The surface this nanobody covered on bacterial GlcG spanned helices, strands and loops, mixing hydrophobic side chains with polar and charged ones. All structures and binding effects here were predicted by computer, not measured at the bench.

Target sequence: MATKPILTLEDAKRVAAAADTEAQANAWKVVIAVVDDGGHLLYLQRSHDTQFGSVETAIAKAHAAVAFQRPTKASEDAVLSGRLIHLALPGVIPAEGGVPLMRDGLIVGGLGISGVRSFQDGQIAQAGANAL

Starting nanobody: QVQLVESGGGLVQAGGSLRLSCAASGATSSIYSMTWFRQAPGKEREFVAAVNTFMDSTTYLPSVKGRFTISRDNAKNTVYLQMSSLKPEDTAVYYCGGGTNFNVRKPESAKYWGQGTQVTVSS

Here is the predicted structure of the unmutated complex.
């Protein structure tokens, strides 16, 4: 039986704090969602004035990043370049803002950001993921 | 498509150093990981070191950590493996793998492969 690191709630809060710092430095209002390596929600925070549609979107971006083991930007780029099949694949979110969270070369969870433009969501996501 | 070309292998005495190179060409923007694996005769391919090209993070096999360093030259689309303090057990064919996801440790996660470069460490 193999073992792997897990993402703790404390880890999720540290990731979210770094993401929030980046968002606040830019006056961006977002939802921040962190999921474990099974795609299940560990932590969510929403700036109270962020559109509530961003709640489900942030969670979906975090989930997709884990499920497909790459940033959701990859699917956005694929769609924008004409690979429309990505729109039909179950669980694909073709919008930047979702990234895998890594420890010791293994994916331990996902981070999803929604509330501003997709490249800005992505900037916040990278700042959060880098804090792990 | 992505093409990977390794170079830099050779024969070296124990305690010596080598630098391996993996030059990438083609649609490299879809590559999120560049990983070195090695395979000794009769053994399974073994993860050695990886760089995540999205976040610039690195990961090492514990037995090579502190002796090997993986690095990138983005202008040349090249990944290097600097090997120091080489031991006979480091003898293997070294392969460069390129992955389209963040999973760096398993050979099956690499989509693109180089042909390999032989490293032989004599006692």
């Amino acid at each position: 039986m193999a073992t792997k690191p897990i993402l703790t709630l404390e880890d999720a809060k540290r990731v979210a704090a770094a993401a929030d710092t980046e968002a606040q430095a830019n006056a961006w209002k977002v939802v921040i969602a962190v999921v474990d390596d099974g795609g299940h929600l560990l932590y969510l925070q929403r700036s109270h004035d962020t559109q509530f549609g961003s709640v489900e979107t942030a969670i979906a971006k975090a989930h997709a990043a884990v499920a497909f083991q790459r940033p959701t930007k990859a699917s956005e780029d694929a769609v924008l370049s004409g690979r429309l099949i990505h729109l039909a694949l179950p669980g694909v979110i073709p919008a930047e803002g979702g990234v895998p969270l890594m420890r010791d070369g293994l994916i331990v969870g996902g981070l999803g950001i929604s509330g501003v433009r997709s490249f800005q969501d992505g900037q916040i996501a990278q700042a959060g993921a880098n804090a792990l | 498509q992505v093409q990977l070309v390794e170079s830099g292998g050779g024969l070296v005495q124990a305690g010596g150093s080598l630098r391996l190179s993996c030059a990438a060409s083609g649609a490299t923007s879809s590559i999120y990981s560049m990983t070195w694996f090695r395979q000794a005769p009769g053994k399974e391919r073994e993860f050695v070191a990886a760089v995540n090209t999205f976040m610039d993070s690195t990961t090492y096999l514990p037995s090579v950590k502190g002796r090997f360093t993986i690095s990138r030259d983005n202008a040349k689309n090249t990944v290097y493996l600097q090997m120091s303090s080489l031991k006979p057990e480091d003898t293997a064919v070294y392969y460069c793998g390129g992955g389209t996801n963040f999973n760096v440790r398993k050979p099956e996660s690499a989509k693109y492969w180089g042909q390999g470069t032989q490293v032989t460490v004599s006692s």

Numbering runs sequentially along each chain, without an antibody scheme. Each candidate was built on the best design so far, the working design, and compared with it.

## Candidate 1

Where Y32D+F54N was made, predicted affinity slipped. Binder Y32 in CDR1 had rested against target R70, P71 and A74, while F54 in CDR2 met target P71, V99 and Q126. No reliable pose emerged, perhaps because small polar groups could not replace rings on this partly hydrophobic surface.

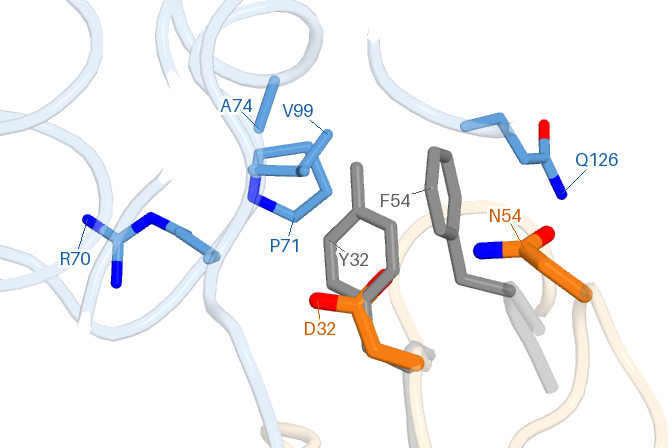
Y32D+F54N laid onto the earlier pose, with old side chains gray, new ones orange, and target residues including P71 and V99 blue. The close-ups each come from a single predicted structure, whose polar contacts are dashed; only those that persist from model to model count as bonds in the text.

## Candidate 2

The predicted binding outcome for N101T+F102W was a loss. In CDR3, N101 had touched target Q69, while F102 made a backbone hydrogen bond with Q69 and nestled among target P71, P100, M102 and I107. The complex became uncertain; tryptophan may have fitted poorly, though threonine could also have been responsible.

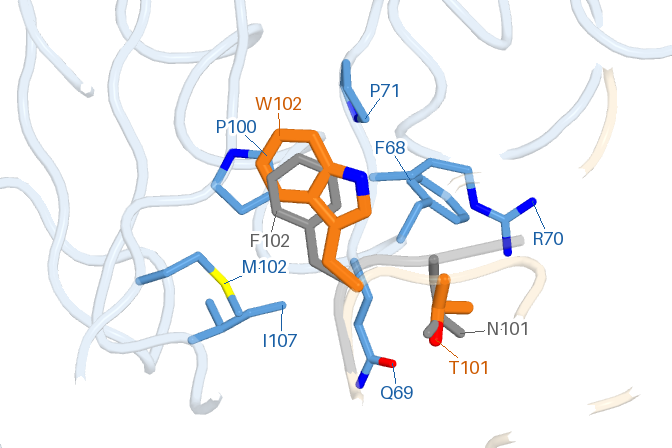
N101T+F102W near target Q69, P71, P100 and M102.

## Candidate 3

Y32I+F102Y likely disfavored complex formation. Both original rings had touched target P71. One gave way to a branched chain and the other gained a hydroxyl in hydrophobic surroundings; either might explain why no dependable pose was found.

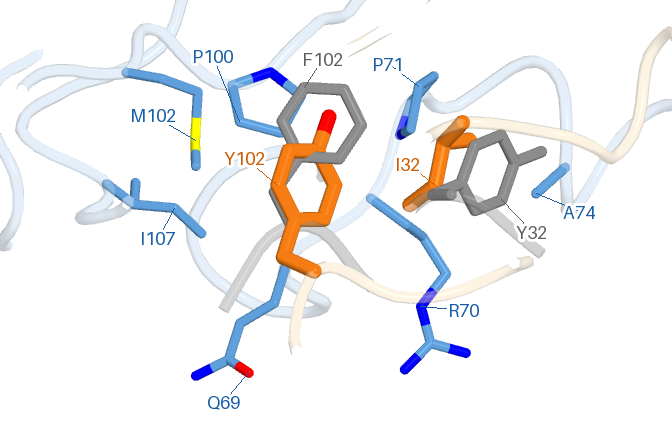
Y32I+F102Y near target P71, A74 and I107.

## Candidate 4

The Y32G+F54Q variant's affinity was estimated to be lower than the working design's. Glycine left no side chain to cover target P71 and A74, and glutamine offered target V99 a polar group in place of a ring. Its placement was unresolved, plausibly for lack of hydrophobic contact.

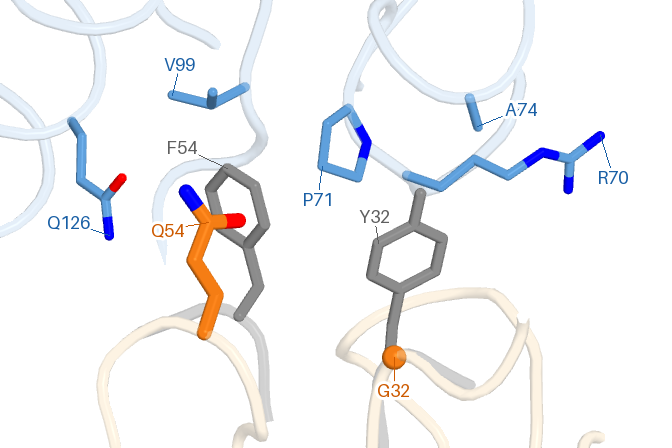
Y32G+F54Q laid onto the earlier pose near target P71, A74 and V99.

## Candidate 5

Y32D+F102P was predicted to bind less strongly, with no trustworthy pose. Two rings that had met target P71 were gone. Proline also lacks a backbone NH and restricts loop shape, which may have disturbed the hydrogen bond with target Q69.

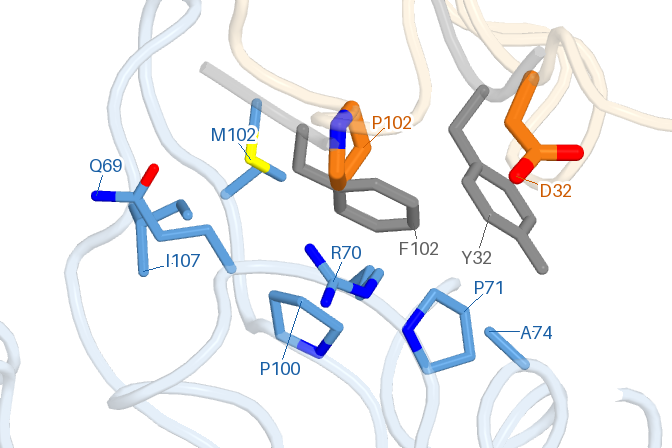
Y32D+F102P laid onto the earlier pose near target Q69, P71 and M102.

## Candidate 6

The N103K+R105Y variant was a weaker binder in the model. In CDR3, N103 had only grazed target Q69 and I107, while R105 hydrogen-bonded to the backbone of target D104. Tyrosine may have been unable to reproduce that bond, but no firm pose was available to check.

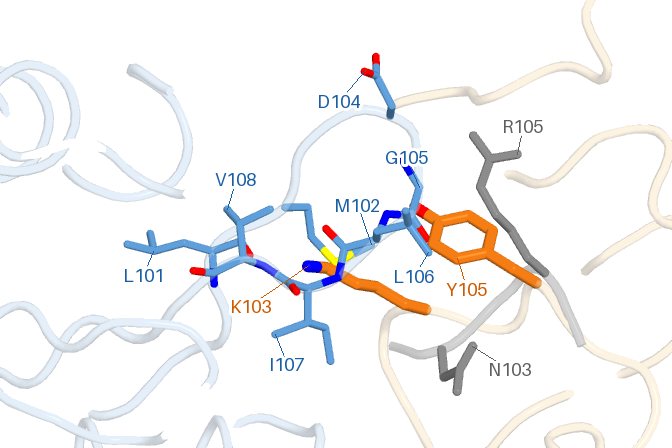
N103K+R105Y laid onto the earlier pose near target D104, G105 and I107.

## Candidate 7

With V104L+R105K, computed affinity fell. Binder V104 had sat against target G105, next to R105's bond to target D104. Lysine kept the charge, yet the pose became doubtful, suggesting that valine's compactness, arginine's hydrogen-bonding geometry, or both mattered.

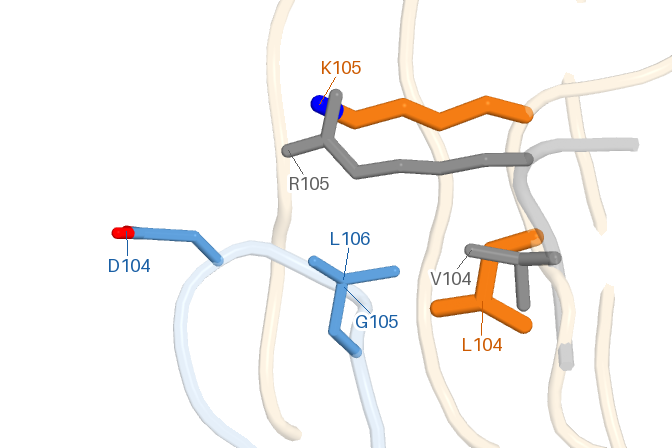
V104L+R105K near target D104, G105 and L106.

## Candidate 8

N103H alone brought a predicted loss, and no convincing complex. The asparagine's faint contacts with target Q69 and I107 did not explain this, although a ring may have been awkward within the loop.

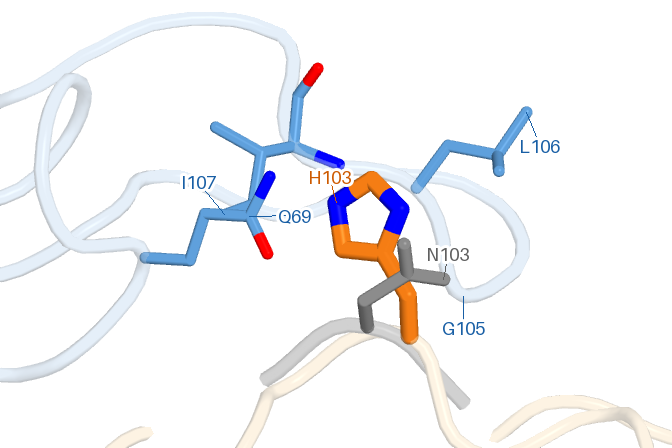
N103H near target Q69 and I107.

## Candidate 9

M55L likely favored complex formation by a wide margin, and was carried into the working design. This CDR2 position touched target A129 both before and after, so the contacts did not account for the gain. Leucine, being less flexible than methionine, may have settled more readily against that helix.

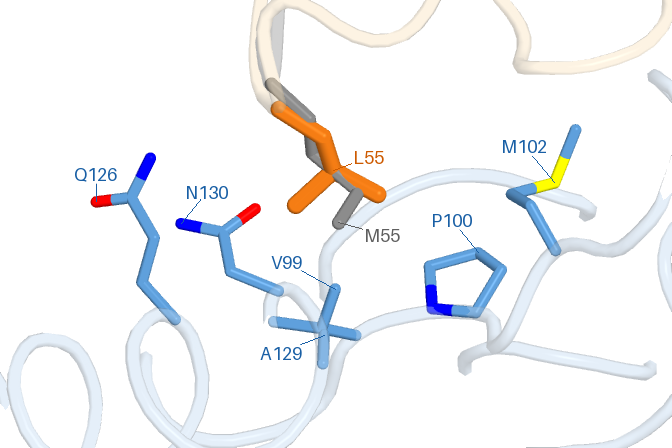
M55L near target V99, Q126 and A129.

## Candidate 10

The T100E variant's affinity was estimated to be close to the working design's. This CDR3 position kept its backbone hydrogen bond to target R70, and binder N101 gained a hydrogen bond to target Q69. The new charge formed no salt bridge, and the mutation was not kept.

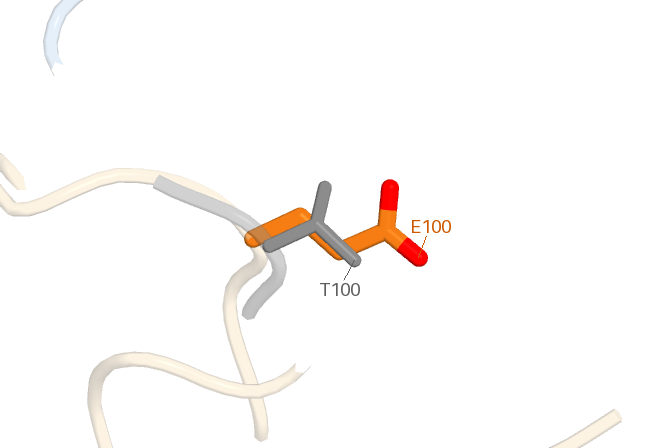
T100E, with no target residue close enough to be drawn.

## Candidate 11

T100N+S109A was predicted to bind far less strongly. T100 had held target R70 through a backbone bond, and S109, also in CDR3, had no lasting target contact. Those contacts did not explain why the pose became unreliable; altered loop shape was one possibility.

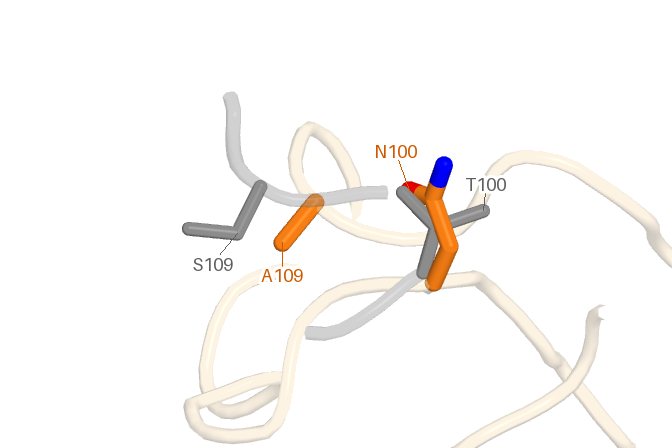
T100N+S109A, with no target residue near enough to show.

## Candidate 12

The F54L+F102L variant was a much weaker binder in the model, with no settled pose. F54 had covered target P71 and V99, and F102 had met P71, P100, M102 and I107. Leucine preserved hydrophobicity, so ring size or flatness probably mattered at one or both positions.

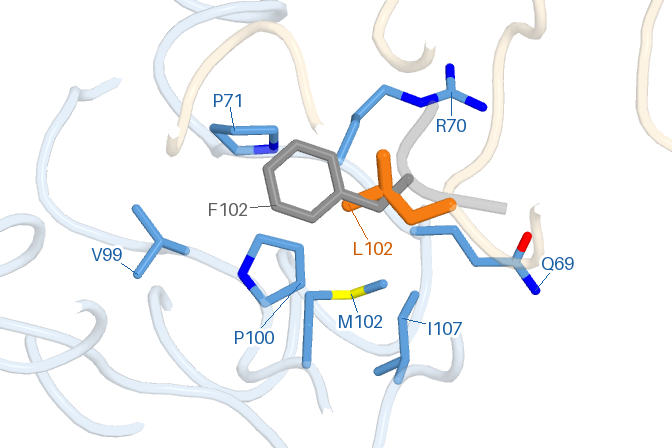
F102L near target P71, P100, M102 and I107.

## Candidate 13

Where F54Y+S57T was made, predicted affinity climbed, and both mutations were kept. Y54 retained target P71 and V99, lay against K73 and Q126, and hydrogen-bonded to E96, as its added hydroxyl would allow. Nearby in CDR2, T57 brushed target N130, where serine had made no steady contact.

Binder L55 also reached target Q126 and F102 reached V99, while position 54 lost its backbone bond to Q126 and T59 its bond to target G105. The E96 bond was an appealing explanation, but neither mutation was tested alone.

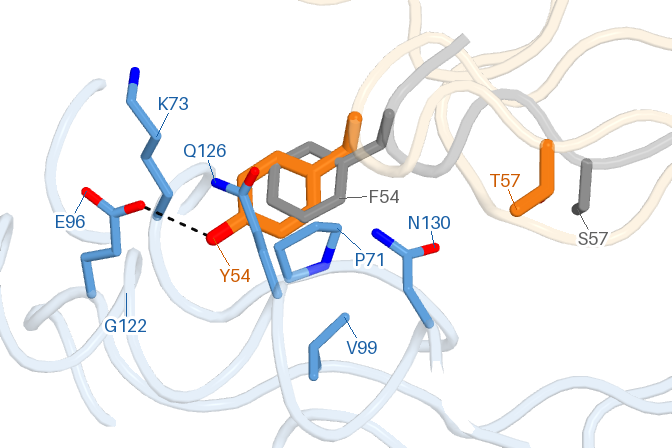
F54Y+S57T near target K73, E96, V99 and N130.

## Candidate 14

The predicted outcome for T100E+S109F was a gain, and this became the working design. E100 only skimmed target R70, without the earlier backbone bond, and F109, like the serine, stayed off the target. However, Y54 regained its backbone bond to target Q126, and binder D56 formed hydrogen bonds to target N130.

T100E alone had been neutral on an earlier design, hinting at an indirect role for F109 without isolating it.

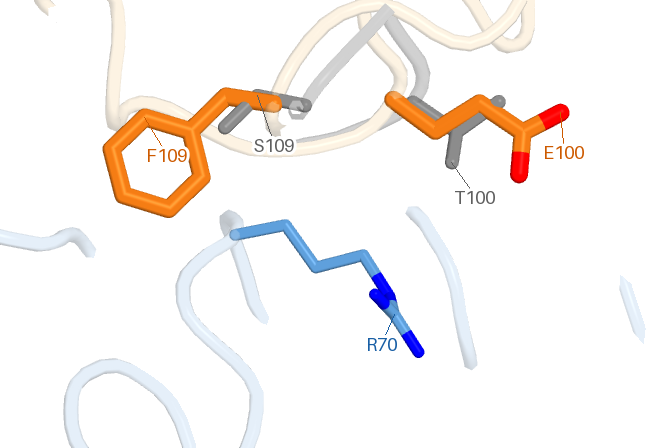
T100E+S109F near target R70.

## Candidate 15

S33V+K106F likely favored complex formation, and both mutations were carried forward. Position 33 in CDR1 had no steady target contact either way. In CDR3, F106 settled against target L106, a hydrophobic pairing where lysine had made no lasting contact.

E100 now formed a salt bridge with target R70, and L55 traded packing against target N130 for a backbone bond to it. Y54 and D56 lost their backbone bonds to target Q126 and N130. The new pairing and salt bridge may have outweighed those losses, though the two mutations' contributions could not be separated.

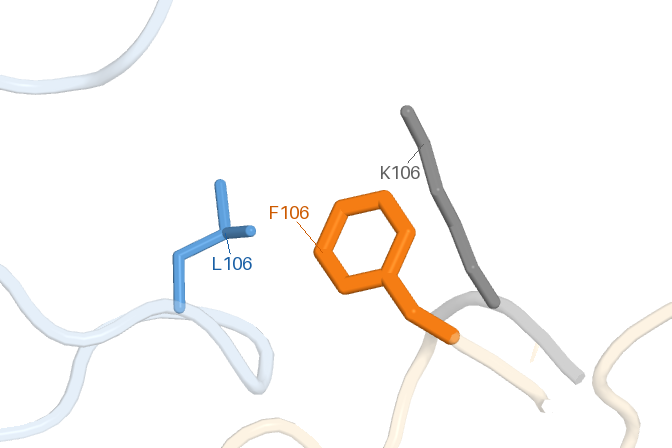
K106F beside target L106.

## Candidate 16

The Y54S+E100M variant's affinity was estimated to be far below the working design's, and no credible pose emerged. Serine was probably too short to cover target P71 and V99 or reach E96, and uncharged methionine could not keep the salt bridge with target R70.

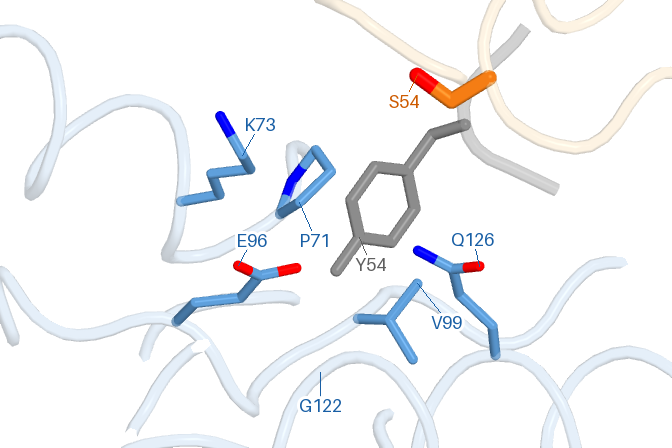
Y54S laid onto the earlier pose near target P71, K73, E96 and V99.

## What this target wanted

The best design was candidate 15, carrying S33V+F54Y+M55L+S57T+T100E+K106F+S109F. Its predicted binding was far better than the start's, with a confidently modelled interface.

Final sequence: QVQLVESGGGLVQAGGSLRLSCAASGATSSIYVMTWFRQAPGKEREFVAAVNTYLDTTTYLPSVKGRFTISRDNAKNTVYLQMSSLKPEDTAVYYCGGGENFNVRFPEFAKYWGQGTQVTVSS

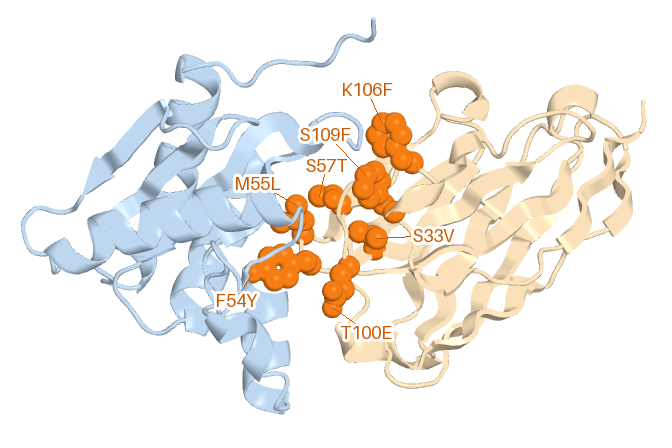
The final complex, with the target pale blue, the binder pale orange, and side chains differing from the start as orange spheres.

The predictions favored aromatic rings around target P71: binder Y32 beside A74, Y54 over V99 with a hydrogen bond to E96, and F102 among P100, M102 and I107. Leucine at binder position 55, against target A129, gave the clearest single gain.

Around that core, the favored design placed an acidic E100 opposite target R70, the amides N101 and N103 at target Q69, and a hydrophobic F106 on target L106. Binder T59, V104 and R105 covered the target's D104 and G105 loop.

The predictions argued against giving up the rings at binder positions 32 and 54, replacing F102, putting histidine at 103, or disturbing V104 and R105. Most of those warnings came from paired mutations, so they applied more firmly to the combinations than to any one residue.